# A nanobody against a Brenneria YdhR family protein

The binder covered a mostly helical surface of a YdhR family protein from Brenneria, where hydrophobic side chains lay among charged and polar ones. The binder was a nanobody of 117 residues, numbered here sequentially rather than by an antibody scheme.

Target sequence: MAYLLQVTYRPSARQLGSTRAETFQLAQKINKIDGLIAKIWMSDPQAGLRGGTYLFDDRAHAEAWRDEVMRARTEEGATDMQAHIFEVLDDFTALTWNTPRSWVK

Starting nanobody: QVQLVESGGGLVQSGDSLRLSCTASGRTLGLNFMGWYRQAPGKRRELVADILRSGRAYYADSVKGRFTISRDNTKDTVYLQMNSLKPEDTAVYYCNAASLSLFIVYWGKGTQVTVSS

Predicted starting complex, target first:
């Protein structure tokens, strides 16, 4: 059974300063965390929001990562932080799962 | 700003052990990953081991069972215990730290490890 962790926050000015190369290195590290199936990286610069939607293989892995992310974001001054864990409804999700063509090849 | 200082490198014989350490100083709040990469002559830099602030560790396949990473969050220090060293472990070992929240990555200057047969 899969679990979804959704995190959104309003980044501090300091949090907006990363380079593309550093972001790729961090993504490679995140790709190795326990139980991670996928991460959807999310940004809405017009609304001043960032986030990530993570798919995990079990709830304990999702909870562990939530705790790490929430502590880190708070320590660096992010505001309006929200984190929610959902059980994935596997049958409906599988029926409606399509990979964006731009992610293939 | 964060500075990473490695120590513990050297010349050893095949089968020996070494322990590397790396201390972070400066504004070290939010260093979620600390770890080690290595680069052998003529090769790309590769991950050796990473460790989260929680203590959860990740290893390259080539070092699993031989190397152990640990960290002391009170000292902002990461350690790499390298057992059963082989000549193919010869490389410059770089300390690395990353902030998950700032998307910033820091690198040390590296320490040489040489394993003779």
């Amino acid at each position: 059974m899969a679990y979804l962790l959704q995190v959104t926050y309003r980044p501090s000015a300091r949090q907006l300063g990363s380079t593309r190369a550093e972001t790729f290195q961090l993504a490679q590290k995140i790709n190795k965390i326990d139980g991670l199936i996928a991460k959807i990286w999310m940004s809405d610069p017009q609304a001043g929001l960032r986030g990530g939607t993570y798919l995990f293989d079990d709830r304990a892995h999702a909870e562990a990562w939530r705790d790490e992310v929430m502590r880190a974001r708070t320590e660096e001054g992010a505001t309006d932080m929200q984190a929610h864990i959902f059980e994935v409804l596997d049958d409906f999700t599988a029926l409606t799962w399509n990979t964006p063509r731009s992610w293939v090849k | 700003q964060v500075q990473l200082v490695e120590s513990g490198g050297g010349l050893v014989q095949s089968g020996d052990s070494l322990r590397l350490s790396c201390t972070a100083s400066g504004r070290t709040l939010g260093l979620n990953f600390m770890g080690w990469y290595r680069q052998a002559p003529g090769k790309r830099r590769e991950l050796v081991a990473d460790i989260l602030r929680s203590g959860r560790a990740y290893y390259a396949d080539s070092v699993k069972g031989r190397f152990t990473i640990s960290r002391d969050n009170t000292k902002d220090t990461v350690y790499l215990q390298m057992n059963s060293l082989k000549p193919e472990d010869t490389a410059v070992y770089y300390c690395n730290a990353a902030s998950l929240s700032l998307f910033i990555v820091y690198w040390g200057k590296g320490t040489q490890v040489t394993v003779s047969s």

All structures, and all verdicts on whether binding rose, fell or held steady, were computed rather than measured.

At the start, the binder's Phe33 and Leu100 rested on the target's Leu26 and Trp65, while its Tyr37, Asp50 and Asn96 surrounded the target's Lys29. Each step mutated the baseline, meaning the best design so far.

## The CDR loops along the target's helices

The first step combined R27D and V105N. In the binder, Arg27 lay against the target's like-charged Arg14, and Val105 against its Glu22 and Gln25. Predicted recognition of the target was poorer than in the baseline, and the pair was dropped. The variant could not be placed reliably, so there were no contacts to explain why removing an apparent charge repulsion had not paid off.

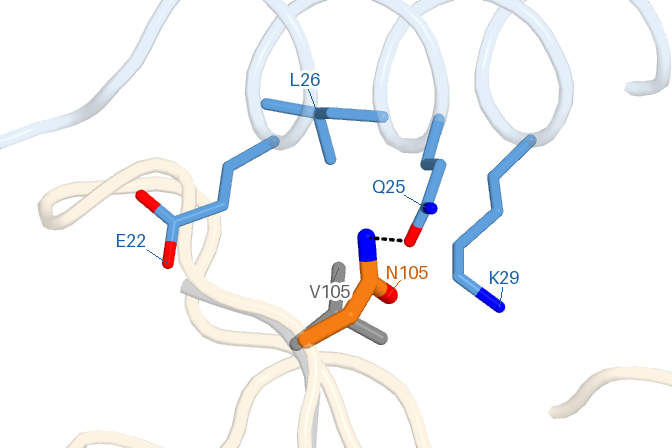
V105N near the target's Glu22, Gln25 and Lys29, with the old side chain gray, the new one orange and target residues blue. Throughout, dashed lines are the polar contacts of just the one model drawn; the text follows the consensus of the predictions, so the two can differ.

Y58F removed the hydroxyl from a CDR2 tyrosine that touched the target's Lys32 and Ile33. The modelled complex was about as stable as before, and the baseline stood. Phenylalanine kept the Lys32 contact but not that with Ile33, suggesting that the hydroxyl contributed little.

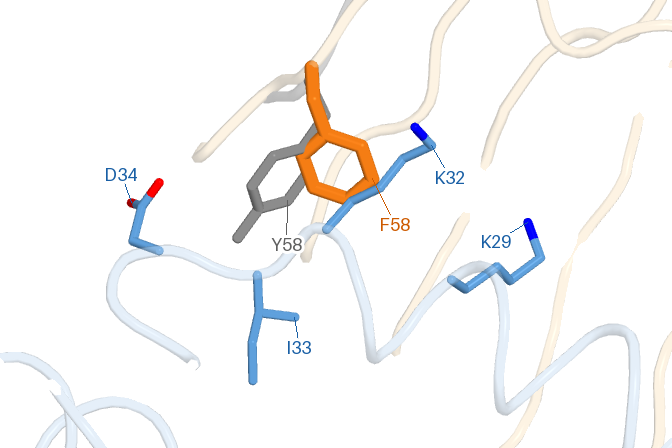
Y58F beside the target's Lys32, Ile33 and Asp34.

F33H came with A98D. The binder's Phe33 had covered the target's Leu26, Lys29 and Trp65, and its Ala98 also touched Lys29. The expected effect on affinity was strongly detrimental, and both were discarded. No trustworthy pose emerged. A more polar ring may have suited the hydrophobic patch badly, or aspartate may have crowded a lysine already supplied with partners.

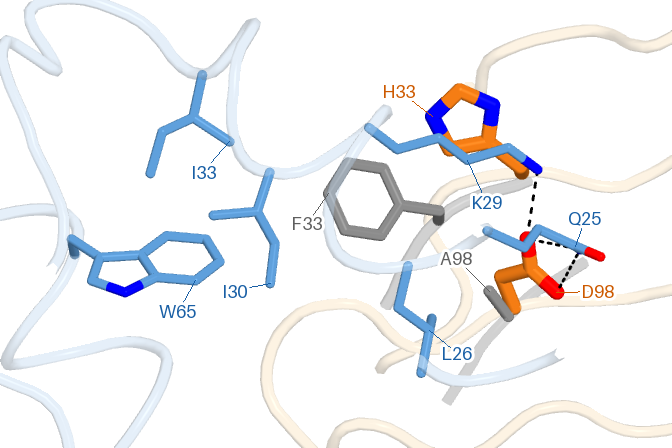
F33H and A98D around the target's Leu26, Lys29 and Trp65.

R56K and V105T altered an arginine salt-bridged to the target's Asp34 and the valine lying on its Glu22 and Gln25. With these introduced, the nanobody was predicted to bind neither tighter nor more weakly, so the baseline remained. Lysine preserved the salt bridge, and threonine, shaped much like valine, stayed on Gln25 and hydrogen-bonded to it. Both apparently served as close substitutes.

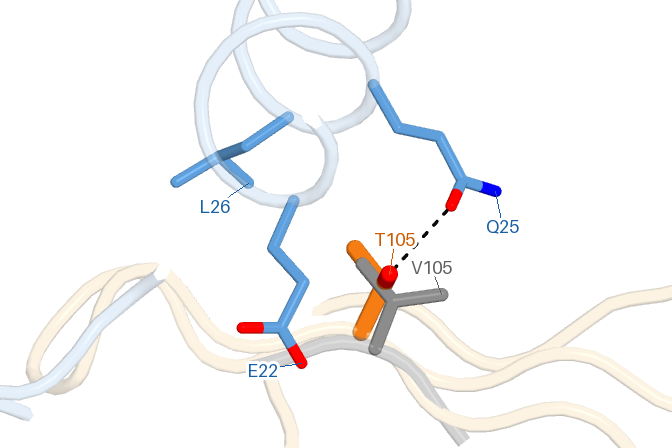
V105T next to the target's Glu22, Gln25 and Leu26.

R56H and Y58E together replaced the CDR2 side chains facing the target's Lys32, Ile33 and Asp34. This variant was computed to recognize the target less well and was set aside. Its binding geometry was uncertain. Histidine would probably have surrendered the salt bridge, and glutamate put negative charge near Asp34, but neither mutation could be blamed individually.

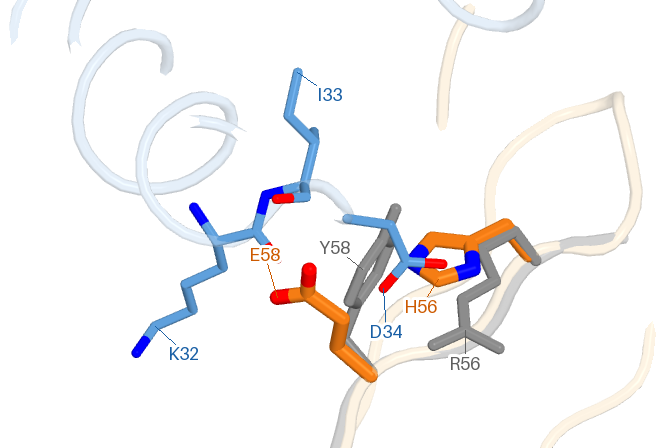
R56H and Y58E near the target's Lys32, Ile33 and Asp34, with the variant laid onto the earlier design's pose.

## Around the target's Glu22 and Glu68

I104H changed a CDR3 isoleucine that only grazed the target's Glu22. The mutation was predicted to stabilize the complex and entered the baseline. Histidine settled against the target's Gly17, Ser18 and Glu22 and hydrogen-bonded to the glutamate. A ring able to both pack and donate a hydrogen bond probably suited this polar edge better than a hydrocarbon.

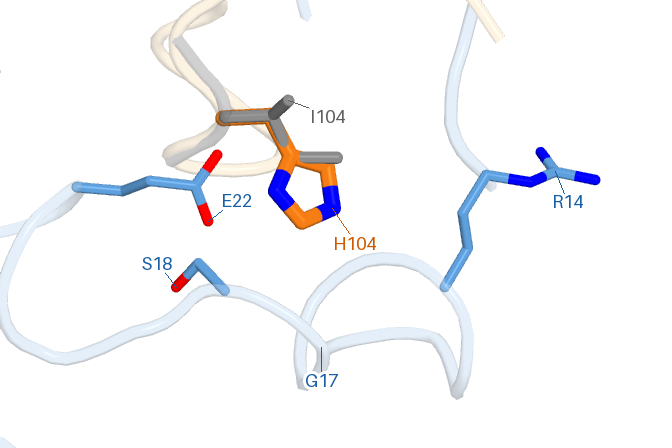
I104H beside the target's Gly17, Ser18 and Glu22.

N32Y enlarged a CDR1 asparagine that hydrogen-bonded to the target's Glu68. The computed effect on affinity was severely detrimental, so asparagine stayed. Tyrosine still bonded to Glu68 and added packing on the target's Trp65 and Ala72. However, the binder's Leu52 lost Trp65 and its Ser101 lost Ala72, amid other shifts. The ring may have won its contacts by displacing its neighbours.

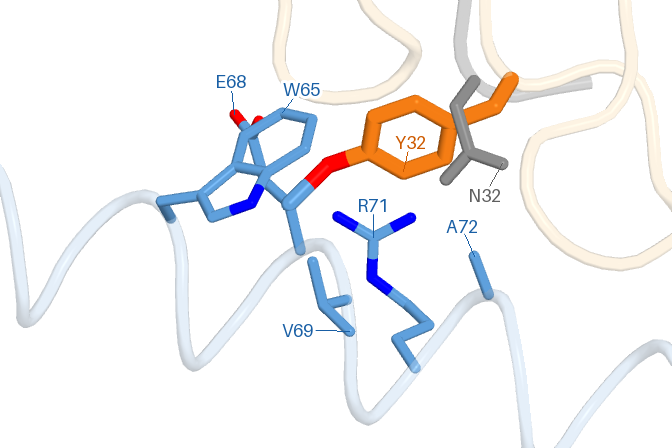
N32Y among the target's Trp65, Glu68 and Ala72.

N96Q and S101R lengthened two CDR3 residues. Asn96 hydrogen-bonded to the target's Lys29, while Ser101 touched its Ala72 and Glu76 and bonded through the backbone to its Gln15. Once these were introduced, the nanobody became a far weaker predicted binder, and neither was kept. The model settled on no dependable arrangement. Glutamine might have overshot Lys29, or arginine might have been too bulky and too near the target's Arg73.

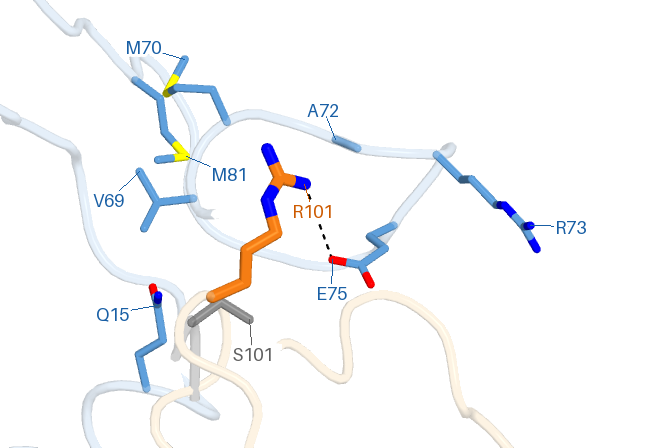
S101R near the target's Gln15, Ala72 and Arg73.

R53Y and R56E replaced two CDR2 arginines, the first barely reaching the target's Glu68 and Arg71, the second salt-bridged to its Asp34. Modelled recognition improved, and both joined the baseline. Tyr53 packed on Arg71, and the binder's Ser54 gained a backbone hydrogen bond to Glu68. Glu56 bonded to the backbone of Asp34 despite their like charges. Removing a positive charge near Arg71 may have helped, although the credit could not be divided. The salt bridge was evidently dispensable in this combination.

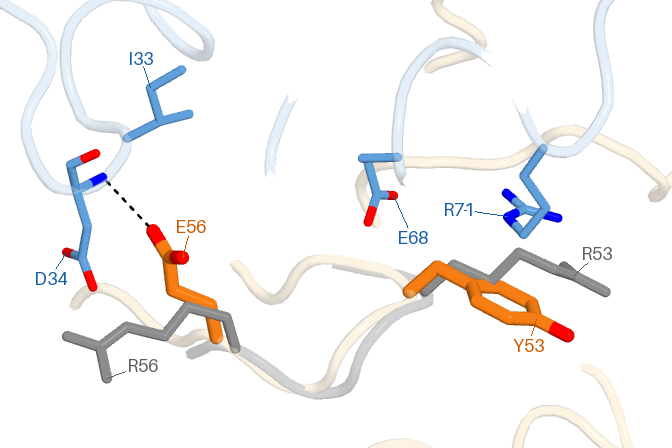
R53Y and R56E with the target's Asp34, Glu68 and Arg71.

## CDR3 between the target's Arg14 and Glu76

F103L shrank a side chain resting on the target's Leu26 and Trp41. The predicted stability of the complex was essentially unchanged, and phenylalanine was retained. Leucine held Leu26 but not Trp41, which suggested that hydrophobic cover mattered more here than an aromatic ring.

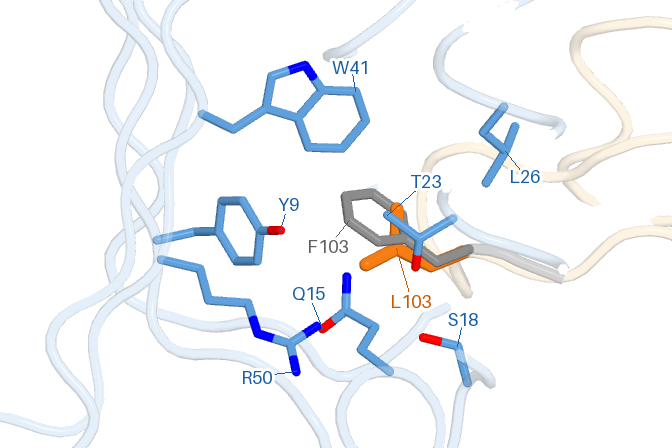
F103L facing the target's Leu26 and Trp41.

S101A took the hydroxyl from a serine that now lay against the target's Arg73 and Glu76, with a backbone hydrogen bond to its Gln15. The expected effect on affinity was beneficial, and alanine was carried forward. It kept the backbone bond and gained no contacts, so the interface offered no direct explanation. Possibly the serine hydroxyl had been shielded from water without a compensating partner.

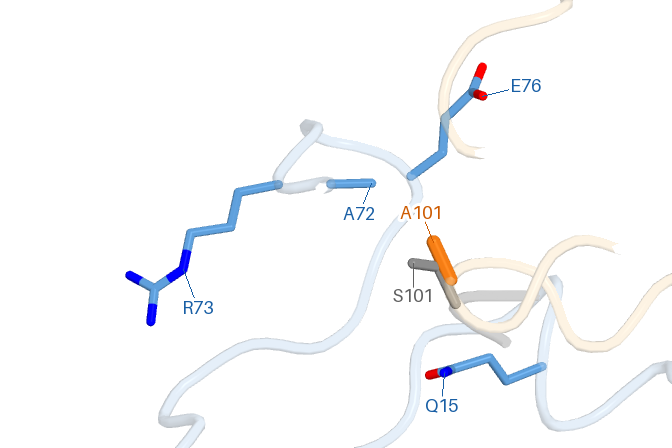
S101A among the target's Gln15, Ala72, Arg73 and Glu76.

H104E and V105D made adjacent binder positions acidic. In this baseline's model, His104 only brushed the target's Arg14, Ser18, Glu22 and Leu26, while Val105 packed on its Glu22 and Gln25 and made a backbone bond to Glu22. The nanobody became a much weaker binder in the prediction, and the pair was rejected. Glu104 formed a salt bridge with Arg14, but Asp105 lost the valine's contacts and sat close to Glu22. That loss and repulsion plausibly outweighed the new bridge.

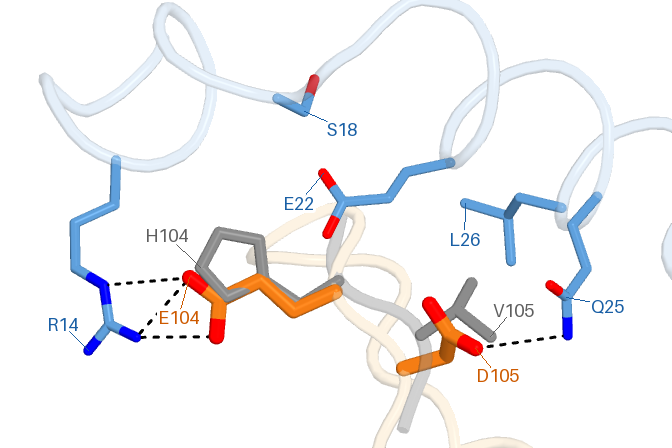
H104E and V105D near the target's Arg14, Glu22 and Gln25.

## The patch around the target's Trp65 and the loops flanking it

E56L and L100Y changed the glutamate bonded to the backbone of the target's Asp34 and the leucine packed on its Trp65 and Val69. Computed recognition fell far below the baseline's, and neither mutation survived. Leu56 scarcely reached Asp34. Tyr100 extended to the target's Ile30 and hydrogen-bonded to its Lys39, Tyr54 and Arg73, but the binder's Arg27 lost a salt bridge to the target's Glu76, and its Asn32 a bond to the Glu68 backbone. The large ring may have shifted the loops, though the lost bond at position 56 could also have mattered.

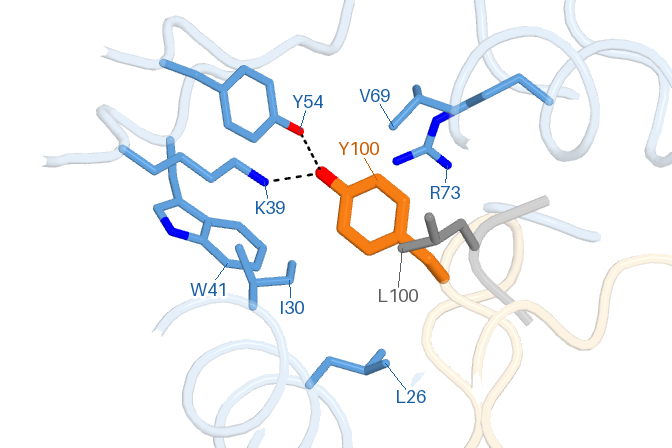
L100Y among the target's Ile30, Lys39, Tyr54, Val69 and Arg73.

L100I and L102T altered the same leucine and another that packed on the target's Arg14 and Glu76, with a backbone bond to its Ser18. The pair stabilized the modelled complex and became part of the baseline. Ile100 kept Trp65 and Val69 and added the target's Leu26 and a backbone bond to its Arg73. Thr102 kept the packing but not the Ser18 bond, and the binder's Gly30 gained a backbone bond to the target's Glu75. Isoleucine may have fitted the hydrophobic patch better, or threonine its charged surroundings; neither was tested alone.

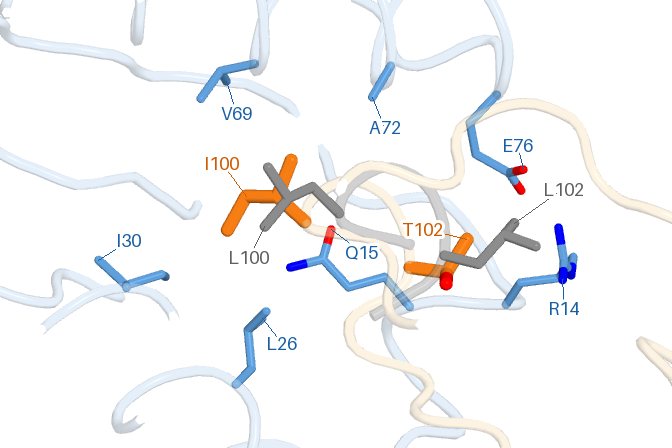
L100I and L102T with the target's Arg14, Leu26, Val69 and Glu76.

Y58S removed the binder ring that lay on the target's Lys32. No appreciable effect on affinity was expected, and tyrosine remained. Serine hardly touched Lys32, so, taken with Y58F, the result implied that this peripheral contact was worth little.

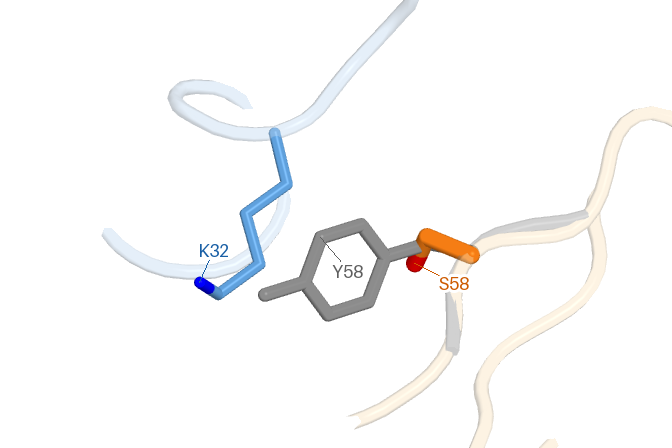
Y58S opposite the target's Lys32.

N32W and H104L replaced two polar binder residues. Asn32 hydrogen-bonded to the side chain and backbone of the target's Glu68, while His104 bonded to its Glu22 and the backbone of its Arg14. With both introduced, predicted binding was far weaker, and the baseline was unchanged. Trp32 packed on the target's Trp65 and Glu68, and Leu104 on its Ser18, but neither kept those hydrogen bonds. The binder's Tyr37 also lost its bond to the target's Lys29. Greasy bulk seemed a poor exchange for polar contacts, consistent with the separate results for N32Y and I104H.

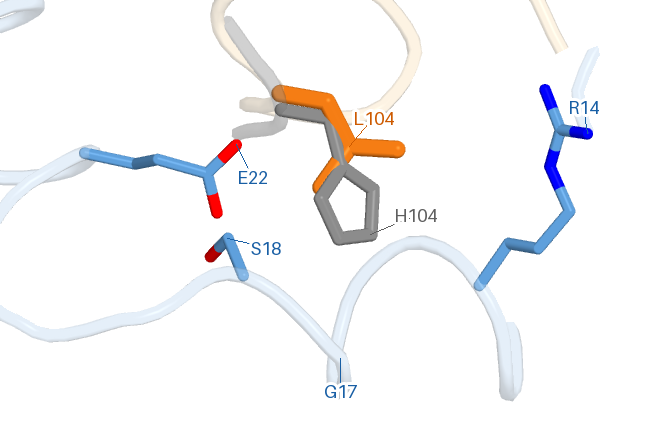
H104L beside the target's Arg14, Ser18 and Glu22.

Y53T came with A101L. The binder's Tyr53 packed on the target's Arg71 and made a backbone bond to its Glu68, while Ala101 now nestled against the target's Ala72, Arg73 and Glu76. Recognition was predicted to be much poorer, and both were left out. Thr53 still engaged Glu68 and Arg71, and Leu101 reached the target's Met81. However, the binder's Ile100 lost its contact with Leu26 and its bond to Arg73, and Ser54 lost a bond to Glu68. Crowding at position 101 would fit the earlier arginine and alanine results, but Y53T may have shared responsibility.

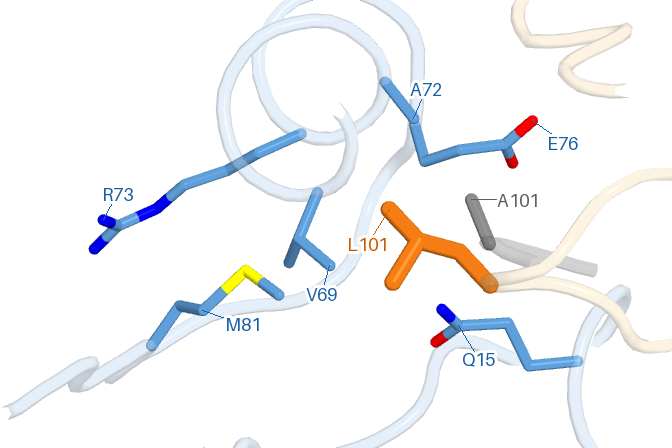
A101L among the target's Ala72, Arg73, Glu76 and Met81.

## The interface as a whole

The best design carried R53Y, R56E, L100I, S101A, L102T and I104H. It was predicted to bind far better than the starting nanobody, and its interface was modelled with confidence.

Final nanobody: QVQLVESGGGLVQSGDSLRLSCTASGRTLGLNFMGWYRQAPGKRRELVADILYSGEAYYADSVKGRFTISRDNTKDTVYLQMNSLKPEDTAVYYCNAASIATFHVYWGKGTQVTVSS

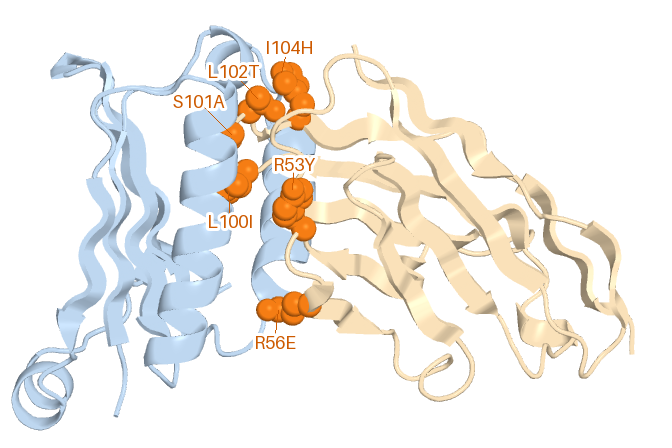
The final complex, with the target pale blue, the binder pale orange and side chains differing from the start shown as orange spheres.

The predictions favored a hydrophobic centre, with the binder's Phe33, Ile100 and Phe103 (or leucine at 103) covering the target's Leu26, Trp65 and their neighbours. Beside it, the binder's Tyr37, Asp50 and Asn96 gave the target's Lys29 polar partners throughout the successive baselines, although their individual importance was not isolated.

Around that centre, the predictions favored a compact hydrogen-bonding asparagine at binder position 32 for the target's Glu68, a small alanine at 101, and histidine at 104 for the target's Glu22. Tyr53 with Glu56, and Thr102 with Ile100, were supported as pairs. Position 58 tolerated phenylalanine or serine, and 105 appeared to accept valine or threonine.

The predictions argued against large rings at binder position 32 and, on evidence from paired mutations only, against bulk at 100 and 101, added polarity at 33 and 98, and acids at 104 and 105. New contacts were no guarantee of better predicted binding, especially when they came at the expense of existing ones.